Molecular recognition of an AsnC family regulator by a minibinder

A proline in a loop, flanked by a tyrosine and a glutamate, marks the site considered here on an AsnC family transcriptional regulator from Alphaproteobacteria. None of the binders described has been made or tested, and their structures and binding effects alike are predictions.

Target sequence: MYIRKRDAIDRNLIAALEEDARISTSELARKLGVARSTVNERIARLEREGVIMGYSAIVRPELDVQETRTMLFITCNRAHWSRIVSTLESYPEIHECVTVSGNYSLMCTVRTPCAEDLDALVEEVAAIPGITTIDTMVVLASKFARNATISAPQPAPRLQLAS

Starting binder, 89 residues: SDKAWLERKLRPSLRRLFRYMIAYGGEIYPGITVDELFRMMKRNAPKNRKLIFDMARERGLTEEEIQRILDRVFDEVEEEAWEALARAQ

In silico complex, binder last:
């Protein structure tokens, strides 16, 4: 696969879309100082090349489902990291696993329907060979989040406001 | 026995998996029916609970023994889930 390097128009177009995915091509053209046809061509190329993987909405949860969101901070032997990460990846409850600096090795984010399920999951994870400690930090409240979830391909490469 | 150990570890872990997927499966797999979700879970259970099965192999259980126990326990927990869904209506 051959991927072209991004130029300044590409970078600015991507940045504008990241700020407002519903921005119209007319507004993008005005902001970037280019023709609308240039915006359309660039968006189409970025999508075709997989640079723009999709668009998403950030939606307030409608379900009144109890859930426990938690960060797991894991200390483990560096010799076992690959095996530990592979085992962690097998749990659908674990949404993210990253390496961290400082006194821990890994941080995972997890979601469970209740605290009892969190406790049982942590007990099971603690049994993974090579894990030394697990500290749990339950998310008490979300104050804000800045990120679009990458969606499956949808027909909304139309970059226009709904109303 | 090692078979009893596997069942003791697997049953609660599968109950947790079912609760997770019932709560969030519609979000993760838009449009999926409960029947489709449960079939997918059965296909993926060896992967989704890999640690327990790795430990079972280390204890000397054969793949046939592991699969037989998985099939039985999964079906039993699935039946519990169907009963719980029926009560919630």
């Amino acid at each position: 696969m051959y991927i072209r390097k991004r130029d300044a128009i590409d970078r600015n177009l991507i940045a504008a879309l990241e700020e407002d995915a519903r921005i119209s091509t007319s507004e993008l053209a005005r902001k970037l100082g280019v023709a609308r046809s240039t915006v359309n061509e660039r968006i189409a190329r970025l999508e075709r090349e997989g640079v723009i993987m999709g668009y998403s909405a950030i939606v307030r949860p409608e379900l009144d489902v109890q859930e426990t969101r938690t960060m797991l901070f894991i200390t483990c032997n560096r010799a076992h990291w690959s095996r530990i990460v592979s085992t962690l990846e097998s749990y659908p409850e674990i949404h993210e696993c990253v390496t961290v600096s400082g006194n821990y090795s890994l941080m995972c984010t997890v979601r469970t329907p209740c605290a009892e399920d969190l406790d049982a999951l942590v007990e099971e994870v603690a049994a993974i060979p090579g894990i030394t400690t697990i500290d749990t930090m339950v998310v008490l409240a979300s104050k804000f989040a800045r990120n679009a979830t990458i969606s499956a391909p949808q027909p909304a490469p139309r970059l226009q406001l709904a109303s | 026995s090692d078979k009893a150990w596997l069942e003791r570890k697997l049953r609660p872990s599968l109950r947790r998996l079912f609760r997770y997927m019932i709560a969030y499966g519609g979000e993760i797999y838009p449009g999926i029916t409960v029947d489709e979700l449960f079939r997918m879970m059965k296909r993926n259970a060896p992967k989704n609970r890999k640690l327990i099965f790795d430990m079972a192999r280390e204890r000397g259980l054969t793949e046939e023994e592991i699969q037989r126990i998985l099939d039985r326990v999964f079906d039993e927990v699935e039946e519990e889930a169907w009963e719980a869904l029926a009560r919630a209506q």

The binder's first helix crosses this proline, target Pro92, and pairs charged side chains with target Arg111, Asp117 and Glu124. Its second helix reaches target Tyr91, Ala127 and Ile128. Each variant is built on and compared with the incumbent, the best design so far.

Y20R replaces a binder tyrosine that lies against target Pro92 and Glu93 and hydrogen bonds to His95 and the Pro92 backbone. The variant is predicted to bind far worse and is dropped. No reliable pose emerges, which suggests that a flexible cation cannot stand in for the ring and its hydroxyl.

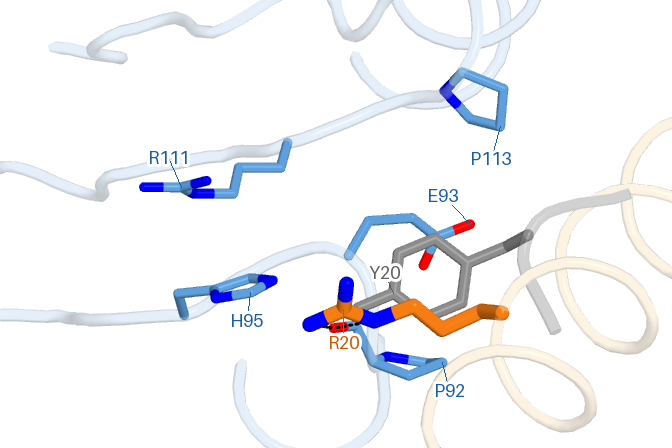
Y20R near target Pro92, Glu93 and His95, with the old side chain gray, the new one orange and target residues blue. Only one of the repeated predictions is pictured each time, with dashes for its possible hydrogen bonds; the discussion ignores those that don't recur across predictions.

F53L alters a second-helix phenylalanine that has no steady contact with the target. Predicted binding is essentially unchanged, and the incumbent stays. The leucine makes no lasting contact either, and the gains and losses elsewhere in the interface appear to balance.

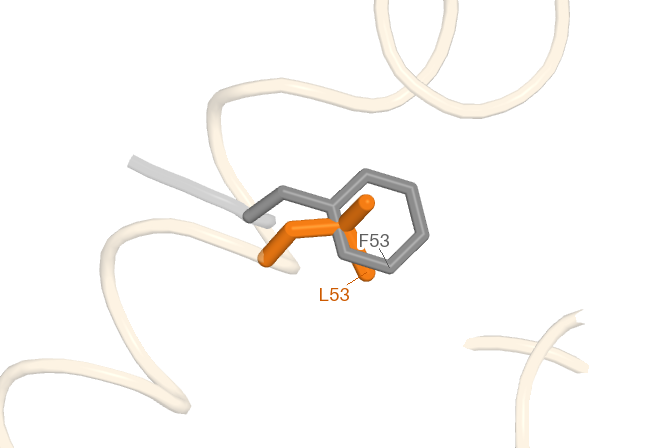
F53L, with no target residue near enough to be drawn.

A23H/I28E/W82R changes a first-helix alanine resting on target Pro113, along with an isoleucine in the same helix and a third-helix tryptophan, neither steadily engaged. The predicted effect is positive, and all three mutations are carried forward. Binder His23 keeps the Pro113 contact and hydrogen bonds to the backbone of target Gln66, while binder Glu28 forms a salt bridge with target Arg111 and a hydrogen bond with His95. Binder Arg82 stays off the interface. Elsewhere, binder Arg16 gains target Glu93 and Leu121, and binder Tyr24 gains target Glu67. The added polar pairings plausibly help, although no mutation can be credited alone.

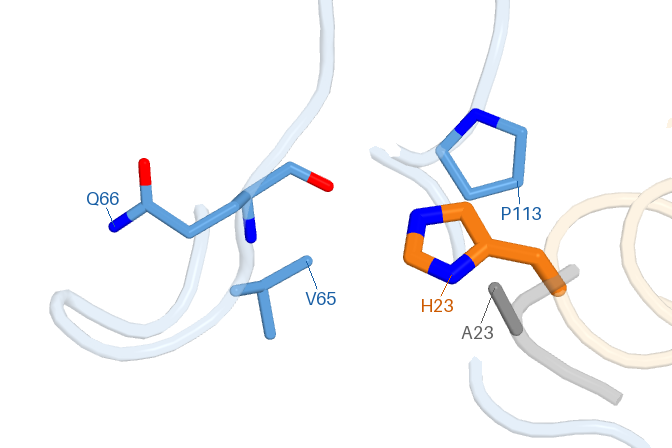
A23H beside target Val65, Gln66 and Pro113.

In L17H/Y20E/K47R, the binder residues replaced are a leucine lying on target Pro92, the tyrosine between Pro92 and His95, and a lysine grazing Ser90. This variant is predicted to bind far worse and is set aside. It cannot be placed with confidence. Putting an acid beside target Glu93 in place of the ring is a likely cause, though the other mutations may contribute.

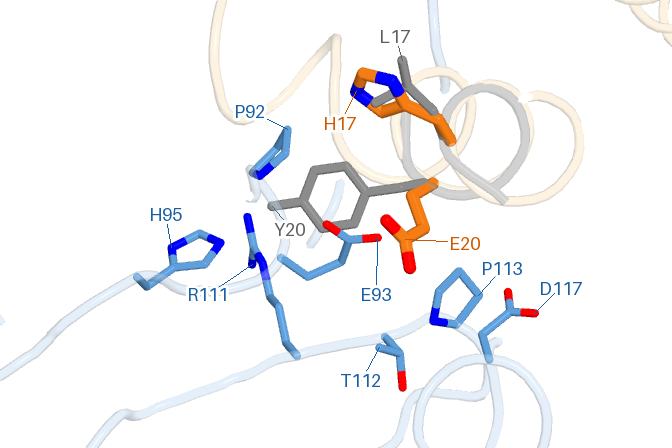
Y20E and L17H, laid onto the earlier design's pose, near target Pro92, Glu93, His95 and Asp117.

I32A shortens a binder loop residue that only brushes target Leu159. The predicted effect is neutral, so the isoleucine remains. Alanine has no steady partner, and the position seems peripheral.

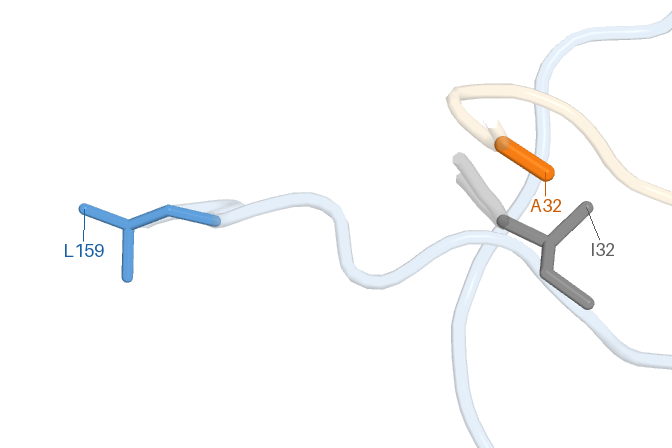
I32A beside target Leu159.

K47H exchanges the second-helix lysine that lightly touches target Ser90. The variant is predicted to bind better and becomes the incumbent. The histidine settles against Ser90, and neighbouring binder Asn48 gains a hydrogen bond to that serine's backbone. A compact ring probably seats this part of the helix better than a mobile lysine does.

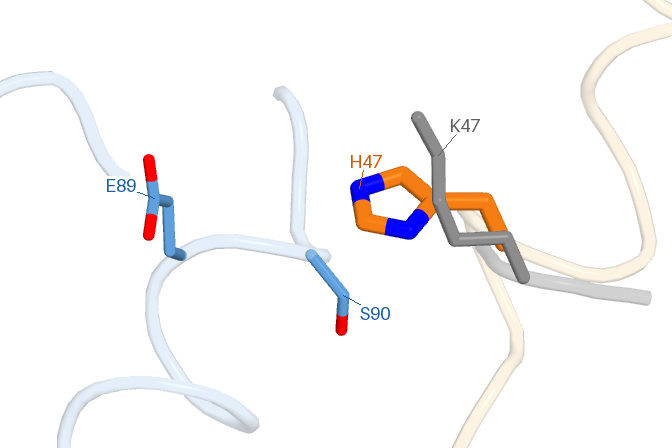
K47H next to target Glu89 and Ser90.

L17M/L51I/I52A alters three hydrophobic binder residues. Leu51 rests on target Ala127 and Ile128, whereas Leu17 and Ile52 at this stage only skim target Pro92 and Glu124, respectively. The predicted effect is strongly negative, and none is kept. The methionine lies against Pro92, and the alanine has no steady contact. Binder Ile51 meets target Thr87 and Ile128 but not Ala127, and binder Asn48 loses target Ser90 and Pro92. A β-branched residue beside a truncated one may disturb the seating of the second helix.

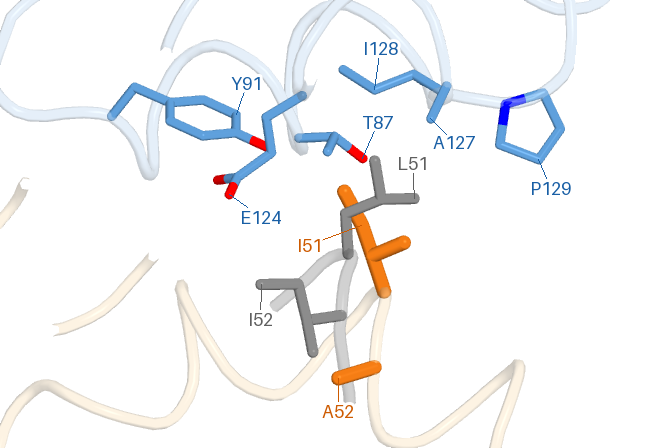
L51I and I52A near target Thr87, Glu124, Ala127 and Ile128.

R16E/L51K changes the same leucine together with binder Arg16, which forms salt bridges with target Glu93 and Glu124 and lies along Asp117 and Leu121. The pair is predicted to bind far worse, leaving the incumbent in place. There is no dependable pose, and either mutation could be responsible: one puts an acid among acids, the other a charge on a nonpolar patch.

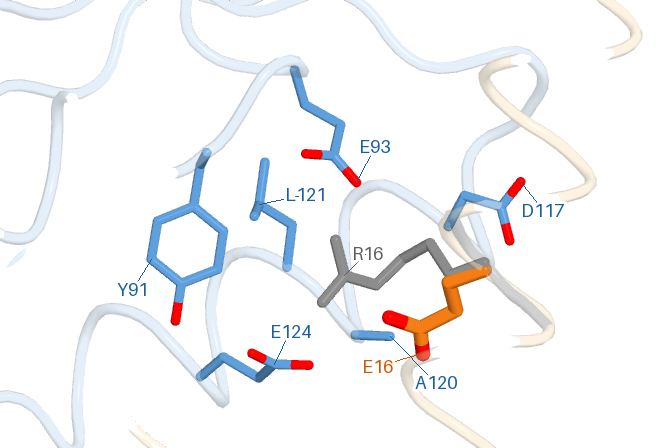
R16E among target Glu93, Asp117, Leu121 and Glu124.

E28D/Q89W shortens the binder glutamate paired with target Arg111 and replaces the terminal glutamine, which has no steady partner. Here the predicted effect is negative, and the variant is not retained. The aspartate still pairs with Arg111, and the tryptophan stays unengaged. Binder Tyr20 gains a hydrogen bond to target Arg111, while binder Arg16 leaves target Leu121. These contacts do not clearly explain the decline.

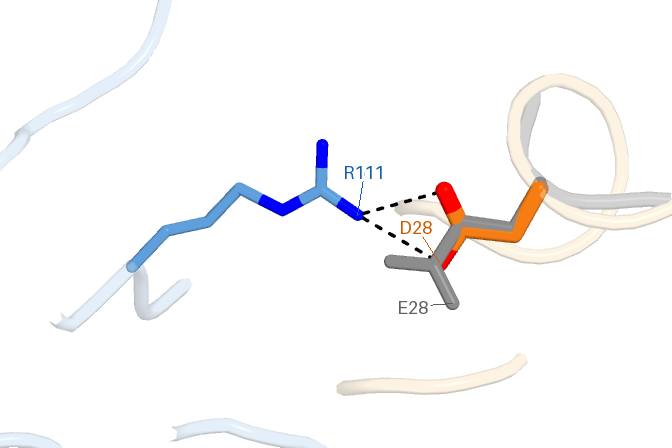
E28D beside target Arg111, with the old binder laid onto the new pose.

Y20M puts methionine in place of the binder tyrosine that spans target Pro92, Glu93 and His95. It is predicted to bind far worse and is discarded. Methionine keeps only the packing against Pro92, and binder Glu28 loses its salt bridge to target Arg111. Hydrophobic contact alone is apparently insufficient here.

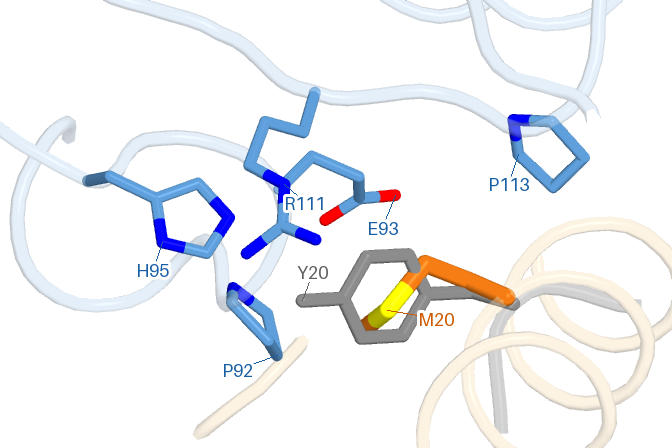
Y20M near target Pro92, Glu93, His95 and Arg111.

E27S removes the other first-helix glutamate paired with target Arg111. Predicted binding hardly moves, and the incumbent is retained. The serine merely grazes target Pro153. The lost bridge may be dispensable because binder Glu28 still engages the same arginine.

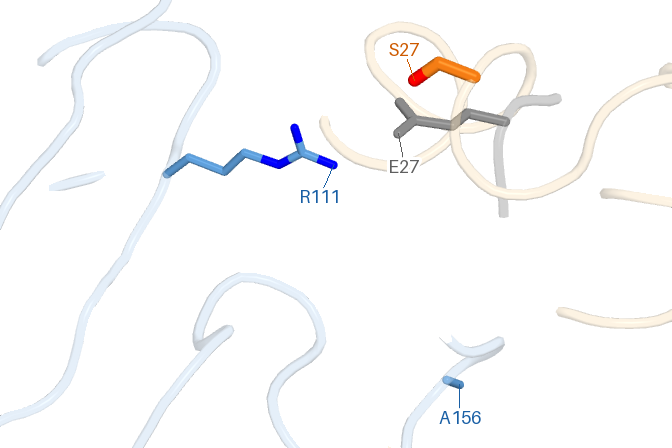
E27S with target Arg111 and Ala156.

N48Y/R49M replaces a second-helix asparagine, which hydrogen bonds to the backbone of target Ser90 and touches Pro92, and an arginine paired with target Glu93. The variant is predicted to bind better, and both mutations are carried forward. Binder Tyr48 lies against Pro92, while the methionine has no steady contact. The pose shifts: binder Lys50 meets target Ser86 and Thr87, and binder Arg16 gains target Tyr91 while leaving Asp117. An aromatic ring on the proline and the new seating may outweigh the lost polar contacts, but the two mutations are not separated.

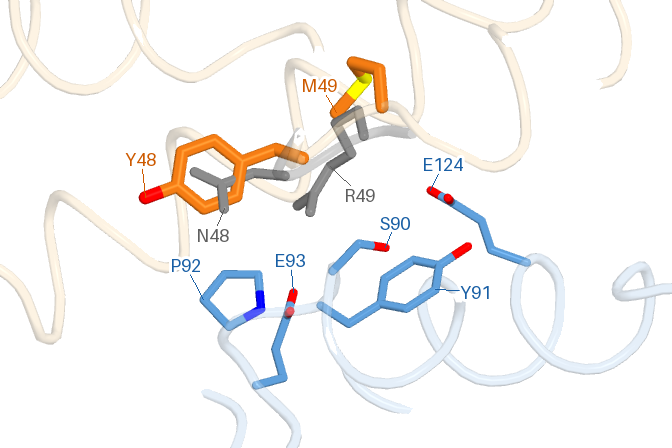
N48Y and R49M near target Ser90, Tyr91, Pro92 and Glu93.

Y48S/K50H changes that tyrosine on target Pro92 and the lysine on target Ser86 and Thr87. A large negative effect is predicted, so the incumbent stands. The serine scarcely reaches target Ser90, and the histidine keeps only Thr87. Thinner packing along the second helix is the probable reason.

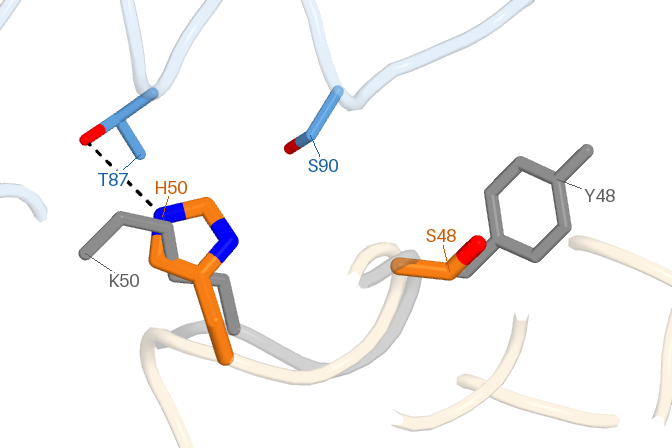
K50H and Y48S near target Thr87 and Ser90, with the old binder laid onto the new pose.

S13G/R16A/L51W involves both contacting helices. Binder Ser13 hydrogen bonds to target Glu124, binder Arg16 bridges target Glu93 and Glu124 while lying along Tyr91, Ala120 and Leu121, and binder Leu51 now covers target Thr87, Ala127 and Ile128. The variant is predicted to bind far worse and is dropped. No trustworthy pose is found. Stripping Glu124 of its partners, loosening a helix with glycine and crowding the leucine's patch could each contribute.

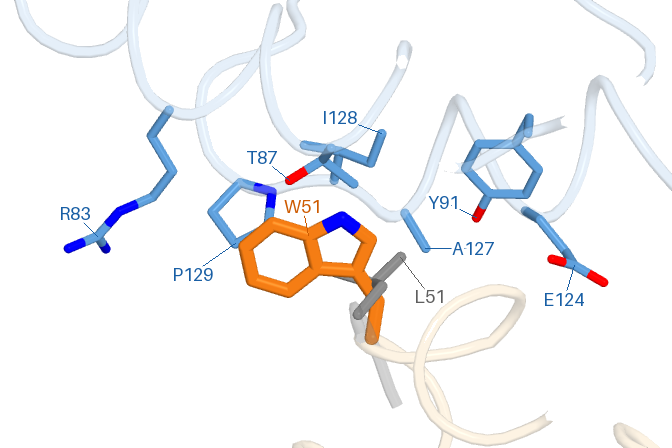
L51W near target Thr87, Tyr91, Ala127 and Ile128.

Y20I/L51F replaces the binder tyrosine bonded to target Pro92 and His95 and the leucine on target Thr87, Ala127 and Ile128. The predicted effect is strongly negative, and neither is kept. The isoleucine touches target Glu93 and Pro113 without hydrogen bonding, and binder Glu28 loses target Arg111. The phenylalanine retains the leucine's partners and adds target Pro129. Given the single mutations at position 20, loss of the tyrosine is the likelier cause, though the phenylalanine is not assessed alone.

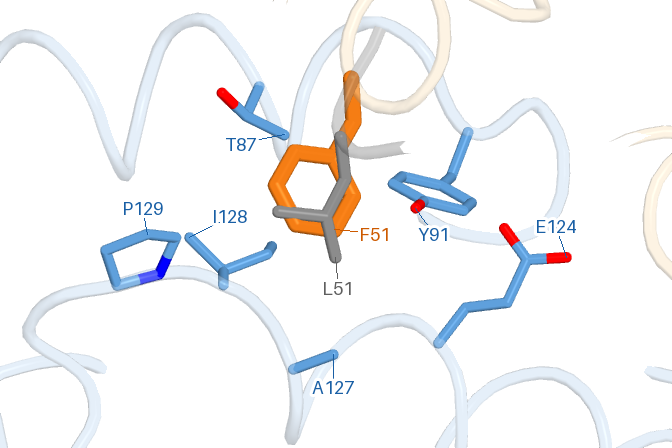
L51F near target Thr87, Ala127, Ile128 and Pro129.

The best design overall carries A23H/I28E/K47H/N48Y/R49M/W82R. It is predicted to bind far better than the starting binder, through a confidently modelled interface.

Final sequence: SDKAWLERKLRPSLRRLFRYMIHYGGEEYPGITVDELFRMMKRNAPHYMKLIFDMARERGLTEEEIQRILDRVFDEVEEEAREALARAQ

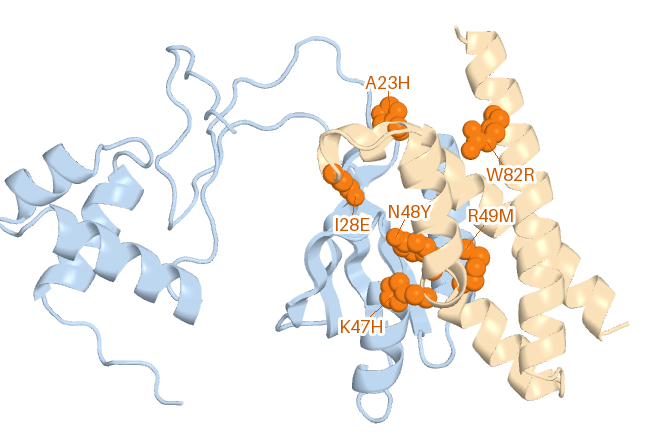
The final complex, with the target pale blue, the binder pale orange and side chains that differ from the start as orange spheres.

The predictions favor a binder that surrounds target Pro92 and answers the charges on either side of it. The clearest preference is for tyrosine at binder position 20, combining packing with hydrogen bonds to target His95 and the Pro92 backbone. Arginine at binder position 16, between target Glu93 and Glu124, and leucine at 51, on target Ala127 and Ile128, also appear important, although that evidence comes from combined mutations.

Around this core, the models favor histidine at binder position 47 against target Ser90. With less certainty about their separate contributions, they also favor tyrosine at 48 on the proline, histidine at 23 near target Gln66 and glutamate at 28 facing target Arg111. Binder positions 27, 32 and 53 tolerate the substitutions tried. The predictions argue against replacing binder Tyr20, removing or reversing the charge at 16, shrinking the ring at 48 to a small side chain, and putting charged, β-branched or bulkier residues at 51.